# Editing a nanobody against CbiX

The target is the bacterial cobalamin biosynthesis protein CbiX, or possibly one domain of it.

Target sequence: MAKLLFLGVHGSADPTNAAMPFIMANGAKQAGHEAQIVLANEAVDLLTGPVAENLVPFGWPPFKEILAETLAAKIPIHV

Starting nanobody, numbered sequentially along the chain: QVQLVESGGGLAKPGGSLRLSCVATGTIYFINLMGWYRQAPGKDRELVAEIDVSGTANYADSVKGRFTISRDDAKNAVYLQMSDLKSEDTAVYYCNIEGLNRRGGLARLYDYWGQGTRVTVSS

Backbone model:
Amino acid sequence: MAKLLFLGVHGSADPTNAAMPFIMANGAKQAGHEAQIVLANEAVDLLTGPVAENLVPFGWPPFKEILAETLAAKIPIHV
Amino acid sequence: QVQLVESGGGLAKPGGSLRLSCVATGTIYFINLMGWYRQAPGKDRELVAEIDVSGTANYADSVKGRFTISRDDAKNAVYLQMSDLKSEDTAVYYCNIEGLNRRGGLARLYDYWGQGTRVTVSS
Repeated sequence: MAKLLFLGVHGSADPTNAAMPFIMANGAKQAGHEAQIVLANEAVDLLTGPVAENLVPFGWPPFKEILAETLAAKIPIHV
Repeated sequence: QVQLVESGGGLAKPGGSLRLSCVATGTIYFINLMGWYRQAPGKDRELVAEIDVSGTANYADSVKGRFTISRDDAKNAVYLQMSDLKSEDTAVYYCNIEGLNRRGGLARLYDYWGQGTRVTVSS
């Protein structure tokens, strides 16, 4: 078991990279690791309702579904 | 402060319909699960219906085919359309929202509950 920190720095202008810290943290948690997320730069706005509800990363589920998984898994998100 | 405001309850006859509404006021950054629970006098509170971010709904067996839950995230609202009402549906109905909020730089889910709206079904 590892303790992993995922840094998010991309915002809604780059939807796939914006979602990636959450995708990776979810994957790490599923693999039995501890995960935390830190949001900085443009990523600090990802948790606003309109952004969270409407962001669609290319080739992945809608961000709202990815975020719901992160929150249900109790992964800490520092803003 | 976050407040959930329920409306749409009241008196109905068997076979009738009511539509419950619940609107969240205050700051909620993202809504995960939304649902309706009910509690009849002398009974435990029970889940009636819930709906997730994908729009997938789950219903208690006793209300399947008669009740429909829906959500409107632009309004922070959840609705319960109740049809073919029965006397057994008499209860106080509570709105529940699992919503993201921030405390001390940490974002997490919190449970918010309404005060309840009474539904009475009688001849």

Every structure below, and every gain, loss or neutral effect, is a computational estimate rather than a measurement.

## The CDR2 and CDR3 loops

The template, meaning the best design so far, is initially the starting nanobody. Its Val53 rests against target Glu65 and Ala68, its Leu100 against target Leu47 and Leu71, and its Gly105 shares a backbone hydrogen bond with target Val79. Is V53I+L100K+G105T likely to strengthen binding?

Prediction: No, it probably weakens it greatly. The variant has no reliable placement on the target. Putting a charged lysine against two leucines is a plausible cause, though the three edits cannot be separated.

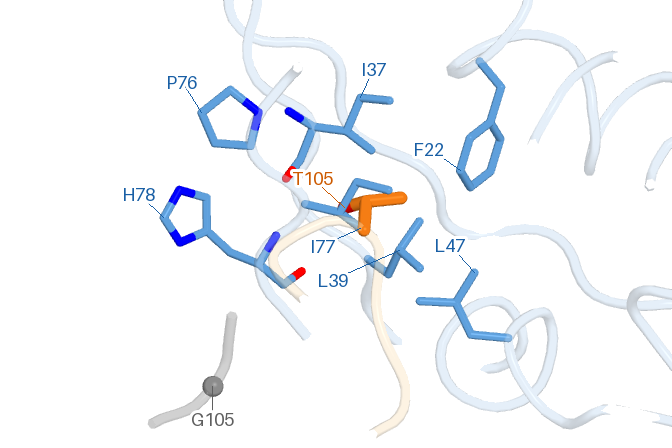
G105T overlaid on the template's pose, with the old residue gray, the new one orange and target residues, including Pro76, Ile77 and His78, blue. Throughout, dashed lines are the polar contacts of just the one model drawn; the description keeps to bonds found in a majority of the models.

Binder Arg108 has no lasting contact with the target. Estimate whether R108E improves, impairs or maintains binding.

Prediction: Likely maintains, so the template stays. Glu108 also finds no partner, which may explain why reversing the charge matters so little. Elsewhere, binder Tyr29 gains contact with target Thr48, and binder Arg102 with target Val79.

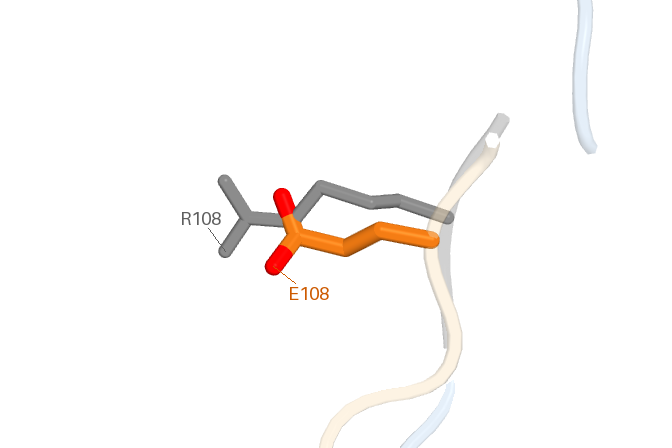
R108E, with no target residue near enough to draw.

## CDR1 and its neighbouring loops

Binder Tyr29 shares a backbone hydrogen bond with target Gly49. Binder Phe30 nestles among target Ala52, Lys64, Leu67, Ala68 and Leu71, while binder Arg102 grazes target Val44, Leu47 and Val79. Does Y29G+F30T+R102Q clear the bar set by the template?

Prediction: No, it falls far short, and no dependable complex emerges. Threonine may leave the ring's space unfilled, and glycine may loosen the loop.

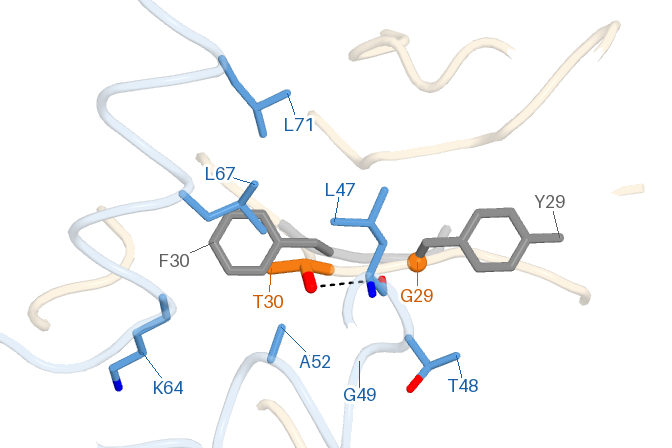
F30T and Y29G beside target Leu47, Gly49, Ala52, Leu67 and Leu71.

Binder Phe30 lies between target Ala52 and Leu71, binder Val53 meets target Glu65 and Ala68, and binder Arg102 brushes target Val79. Is F30I+V53Y+R102M likely to strengthen binding?

Prediction: No, it probably weakens it severely, leaving the binding mode uncertain. Isoleucine is hydrophobic but may be a poor substitute for a flat ring. The bulky tyrosine could also interfere.

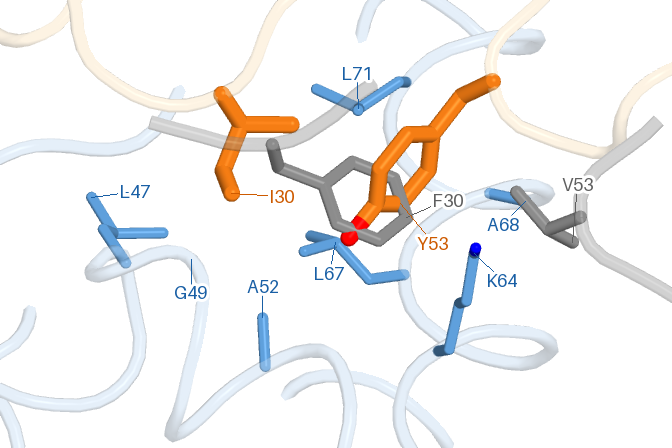
F30I and V53Y with target Ala52, Lys64, Leu67, Ala68 and Leu71.

Binder Asn32 only just reaches target Ala68. Estimate whether N32L improves, impairs or maintains binding.

Prediction: Likely impairs, by a wide margin. The variant cannot be placed with confidence, and the faint original contact does not explain so large a loss.

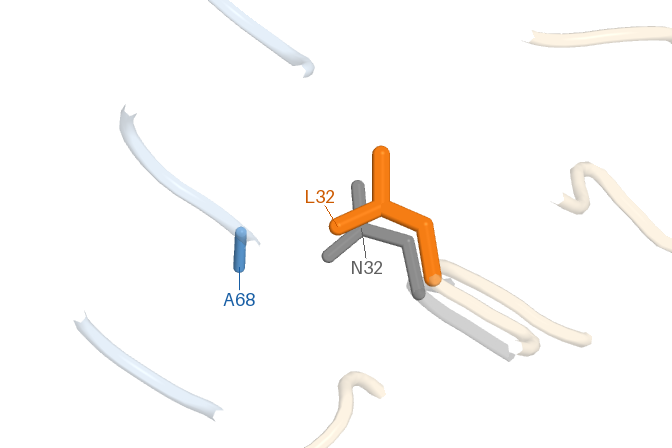
N32L next to target Ala68.

Binder Val53 leans on target Glu65 and Ala68, binder Arg102 skims target Val44, Leu47 and Val79, and binder Leu106 covers target Pro76. Is V53L+R102Y+L106H at least as good as the template?

Prediction: No, it falls well short, with no convincing arrangement on the target. Polar histidine may suit the proline less than leucine does, but either of the other edits could be responsible.

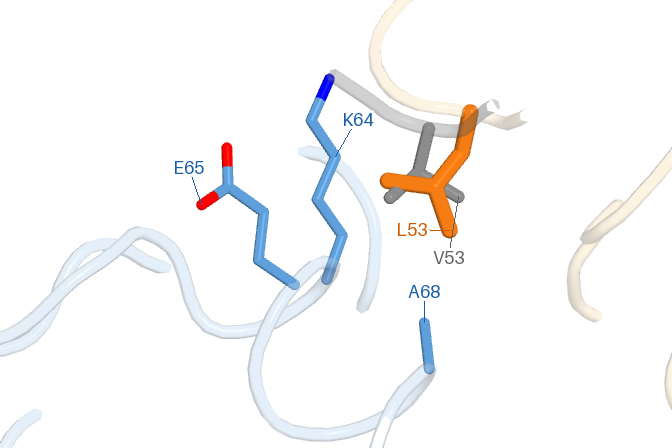
V53L facing target Lys64, Glu65 and Ala68.

Binder Ser54, in CDR2, makes glancing contact with target Glu65. Is S54K likely to strengthen binding?

Prediction: No, probably neutral, and the edit is not kept. The longer Lys54 lies against target Glu65, but no salt bridge appears despite the opposite charges. Restraining a flexible side chain may cost about as much as the contact gains.

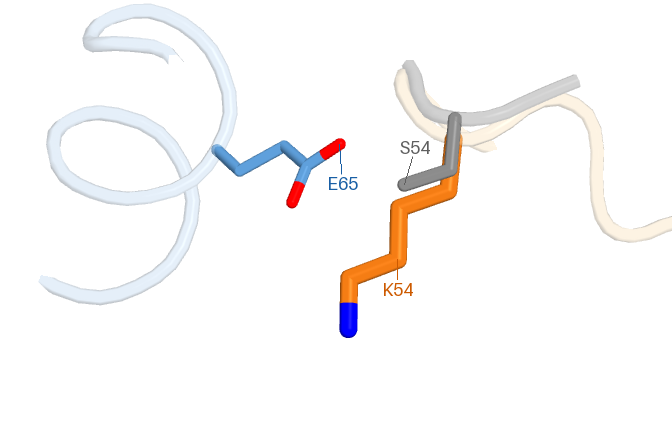
S54K beside target Glu65.

The ring of binder Phe30 touches target Ala52, Lys64, Leu67, Ala68 and Leu71, all in helices. Estimate whether F30S improves, impairs or maintains binding.

Prediction: Likely impairs, heavily, and no trustworthy complex remains. This single edit shows that position 30 matters by itself. Small, polar serine presumably cannot cover the largely nonpolar surface that phenylalanine shields from water.

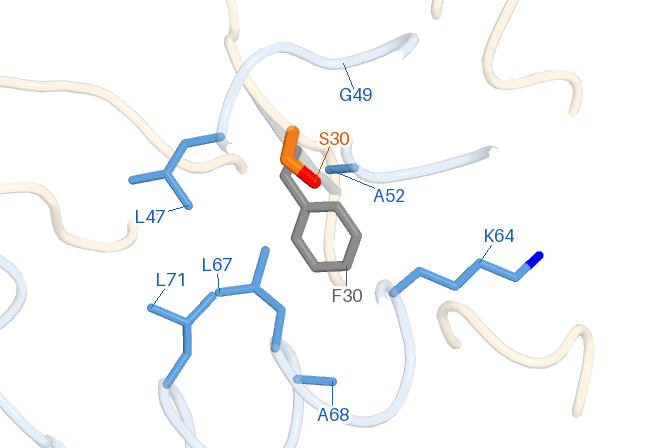
F30S among target Ala52, Lys64, Leu67, Ala68 and Leu71.

Binder Tyr29 bonds through its backbone to target Gly49, binder Phe30 sits against the target helices, and binder Val53 touches target Glu65 and Ala68. Does Y29F+F30Q+V53N reach the template's standard?

Prediction: No, it falls far below it and has no clear placement. Two hydrophobic side chains become polar amides. Given F30S, losing the ring at position 30 could be enough.

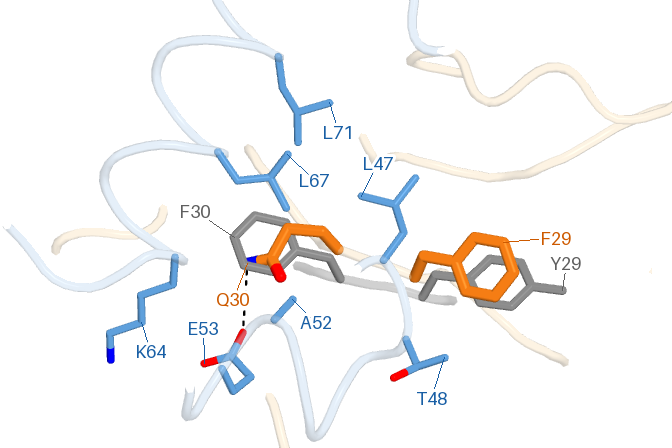
F30Q and Y29F near target Leu47, Thr48, Ala52 and Leu67.

Three binder residues touch only lightly: Asn32 at target Ala68, Ser54 at target Glu65, and Arg102 at target Val44, Leu47 and Val79. Is N32L+S54K+R102I likely to strengthen binding?

Prediction: Yes, likely, and this variant becomes the template. Leu32 settles on target Ala68 and Lys54 on target Glu65, while Ile102 grazes target Leu47 and Val79. Binder Tyr29 gains contact with target Leu47 and Thr48, and binder Val53 leaves target Ala68.

Isoleucine plausibly suits its nonpolar neighbours better than arginine does, but R102I is not tested alone. Since N32L by itself is strongly unfavourable and S54K neutral, the effects of these edits appear to depend on one another.

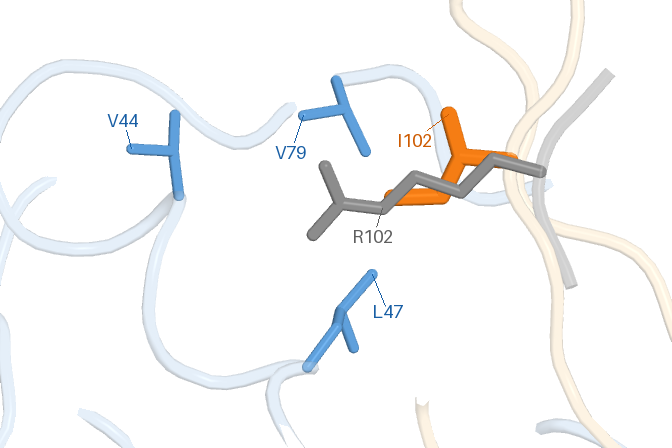
R102I beside target Val44, Leu47 and Val79.

## CDR1 and CDR3 along the target's helices and loops

Binder Tyr29 now contacts target Leu47, Thr48 and Gly49. Binder Phe30 meets target Ala52, Lys64, Leu67 and Leu71, and binder Leu106 lies on target Pro76 and His78. Estimate whether Y29F+F30W+L106I improves, impairs or maintains binding.

Prediction: Likely impairs, greatly. Trp30 reaches target Gly49 and hydrogen-bonds to target Glu53, which loses its packing with binder Asp73. Phe29 keeps only the backbone bond, and Ile106 merely brushes target Ile77 and His78. The larger ring's new contacts may come at the expense of the surrounding fit.

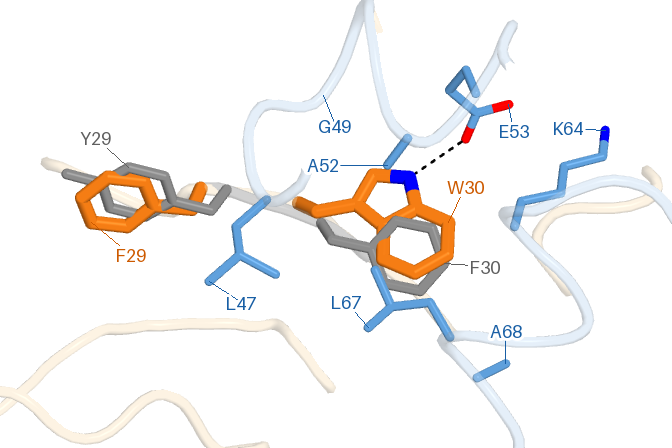
F30W and Y29F with target Leu47, Gly49, Ala52 and Glu53.

Binder Gly99, in CDR3, makes no persistent target contact. Is G99M at least as good as the template?

Prediction: Yes, and it surpasses it, becoming the new template. Met99 has no steady target partner either, but CDR1's contacts change. Backbone hydrogen bonds now join binder Ile28 to target Gly49 and binder Phe30 to target Leu47, and Phe30 regains target Ala68. Binder Tyr29 gives up target Thr48 and its bond to target Gly49. The benefit seems indirect: methionine may stiffen CDR3 or support CDR1 from within the nanobody.

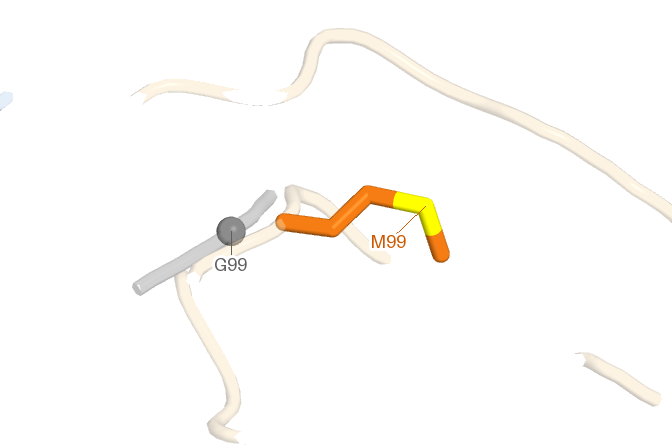
G99M, with no target residue within drawing range.

Binder Tyr29 rests on target Leu47. Binder Ile102 now presses against target Val79, whose backbone bonds to binder Gly105. Is Y29R+I102V+G105R likely to strengthen binding?

Prediction: No, it probably weakens it. Val102 and Arg105 preserve the contacts with target Val79, but Arg29 only skims target Leu47, Thr48 and Gly49. Lost aromatic packing is a reasonable suspect, though it is not isolated.

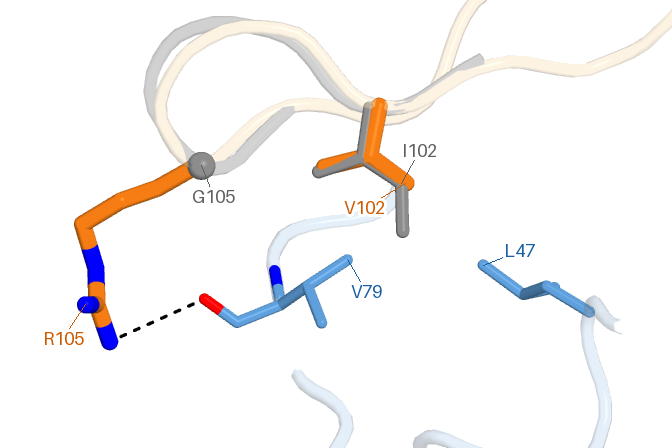
G105R and I102V near target Leu47 and Val79.

## Around target Lys64, Ala68 and Leu71

Binder Leu32 sits on target Ala68, while binder Asp52 and Asn101 have no regular target partners. Estimate whether L32Q+D52N+N101G improves, impairs or maintains binding.

Prediction: Likely maintains, leaving the template unchanged. Gln32 touches target Ala68 and Leu71 and hydrogen-bonds to that alanine's backbone, and binder Tyr29 picks up target Thr48. The new bond may only repay the cost of removing water from the amide.

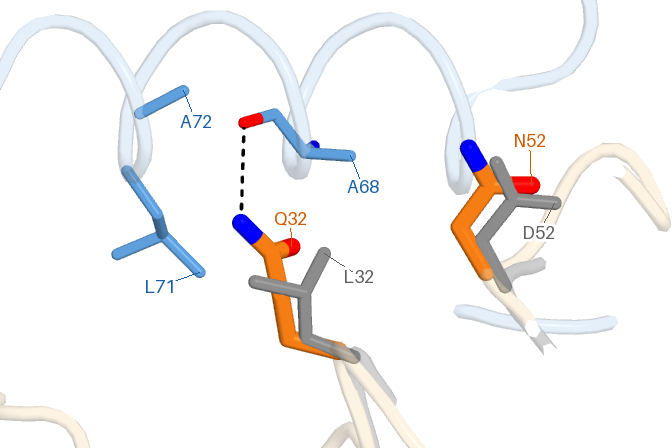
L32Q and D52N with target Ala68, Leu71 and Ala72.

Binder Gly55, Gly104 and Arg108 all lack sustained target contact. Does G55R+G104A+R108E clear the template's bar?

Prediction: Yes, it roughly matches it, but is not carried forward. Arg55 approaches the similarly charged target Lys64, while Ala104 and Glu108 stay unengaged. Binder Tyr29 gains target Thr48, and binder Leu106 loses target Pro76. Water may screen the repulsion between the two flexible, positive side chains.

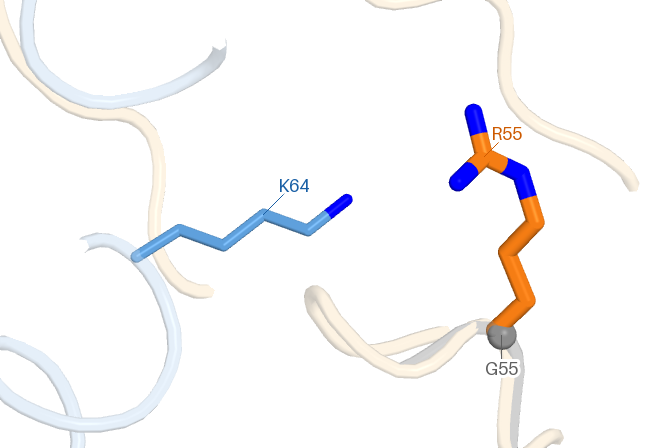
G55R near target Lys64.

Binder Tyr29, Phe30 and Leu100 all meet target Leu47, Phe30 through its backbone. The latter two also share target Leu71. Is Y29T+F30W+L100W likely to strengthen binding?

Prediction: No, it probably weakens it sharply, and no credible complex results. Two tryptophans may overcrowd the same patch, while threonine removes the ring at position 29.

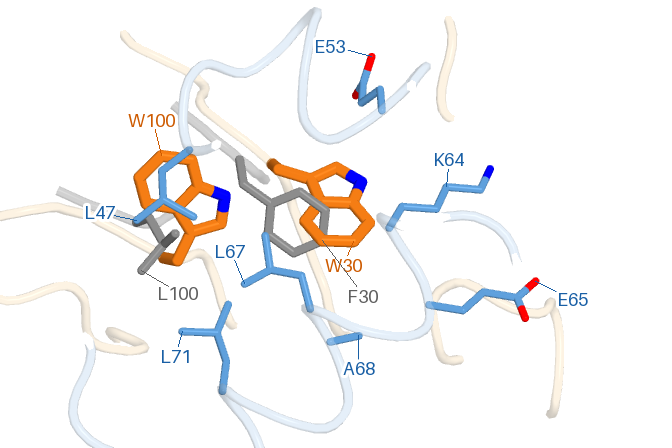
F30W and L100W among target Leu47, Lys64, Leu67 and Leu71.

Binder Leu32 contacts target Ala68, whereas binder Leu33 and Asn101 hold no steady target contact. Estimate whether L32Q+L33A+N101S improves, impairs or maintains binding.

Prediction: Likely maintains, and the template stands. Gln32 stays on target Ala68, this time without the hydrogen bond, and binder Tyr29 adds target Thr48. In this background, glutamine seems able to cover the alanine about as well as leucine.

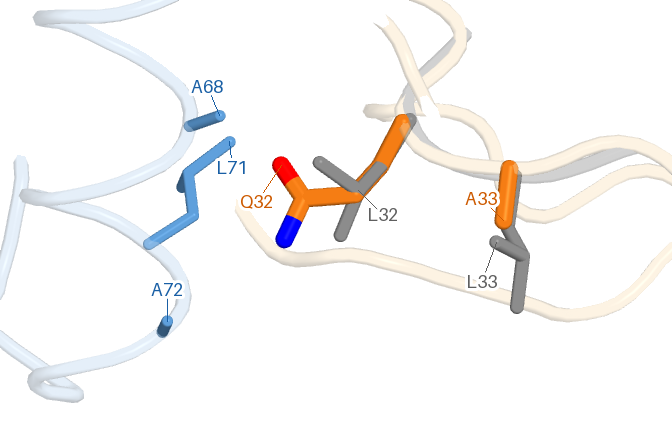
L32Q and L33A beside target Ala68, Leu71 and Ala72.

Binder Leu100 fits against target Leu47 and Leu71. Is L100Y at least as good as the template?

Prediction: No, it falls far short. Tyr100 keeps both contacts and hydrogen-bonds to the backbone of target Leu47, and binder Val53 gains target Glu65. However, binder Ile28 and Phe30 lose their backbone bonds, and binder Tyr29 comes off target Leu47. The longer tyrosine appears to compete with CDR1 for this stretch of the target.

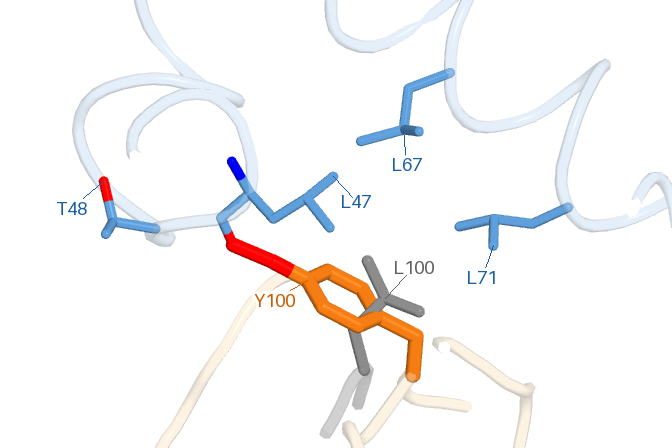
L100Y with target Leu47, Thr48, Leu67 and Leu71.

Binder Phe30 bonds to the backbone of target Leu47 and sits among target Ala52, Lys64, Leu67, Ala68 and Leu71. Is F30W alone likely to strengthen binding?

Prediction: No, it probably weakens it greatly. Trp30 retains the packing partners and adds target Gly49, but loses its backbone bond, as does binder Ile28. The larger ring presumably fits only by pushing the loop out of alignment.

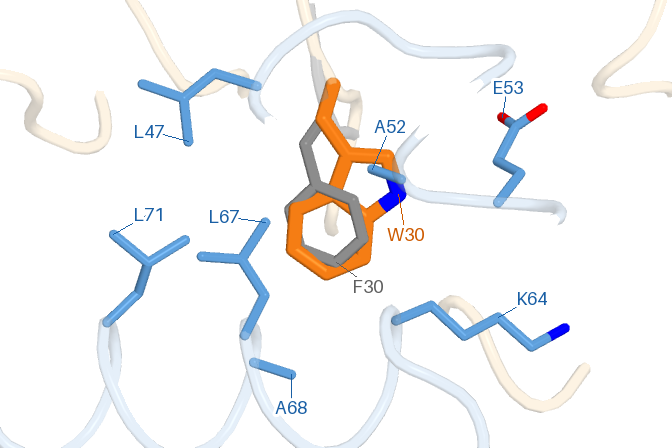
F30W among target Leu47, Ala52, Lys64, Leu67, Ala68 and Leu71.

## The whole interface

The best design carries N32L+S54K+G99M+R102I. It is predicted to bind far better than the starting nanobody, with a confidently modelled interface.

Its sequence: QVQLVESGGGLAKPGGSLRLSCVATGTIYFILLMGWYRQAPGKDRELVAEIDVKGTANYADSVKGRFTISRDDAKNAVYLQMSDLKSEDTAVYYCNIEMLNIRGGLARLYDYWGQGTRVTVSS

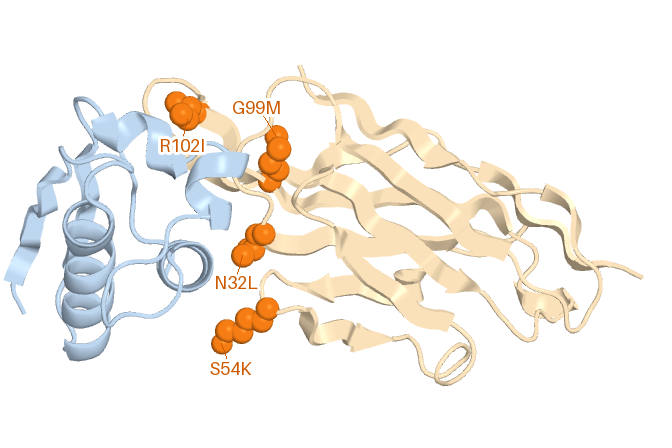
The whole complex, with the target pale blue, the binder pale orange and side chains that differ from the start as orange spheres.

The predictions favor a binder that covers the nonpolar surface around target Leu47, Leu67 and Leu71 with side chains of closely matched size: phenylalanine at binder position 30 and leucine at 100. Binder Tyr29 and Leu109 add packing on target Leu47 and Leu71, respectively. Backbone hydrogen bonds flank this patch, from binder Ile28 and Phe30 to target Gly49 and Leu47, and from binder Gly105 and Ala107 to target Val79 and Ile77.

They also favor binder Met99, apparently as internal support, and binder Leu32, Lys54 and Ile102 taken together. In that setting glutamine is tolerated at position 32, and positions 101 and 108 accept quite different residues. They disfavor shrinking position 30, making it polar, or enlarging either 30 or 100. Extra side-chain contacts there are not expected to make up for losing CDR1's backbone bonds.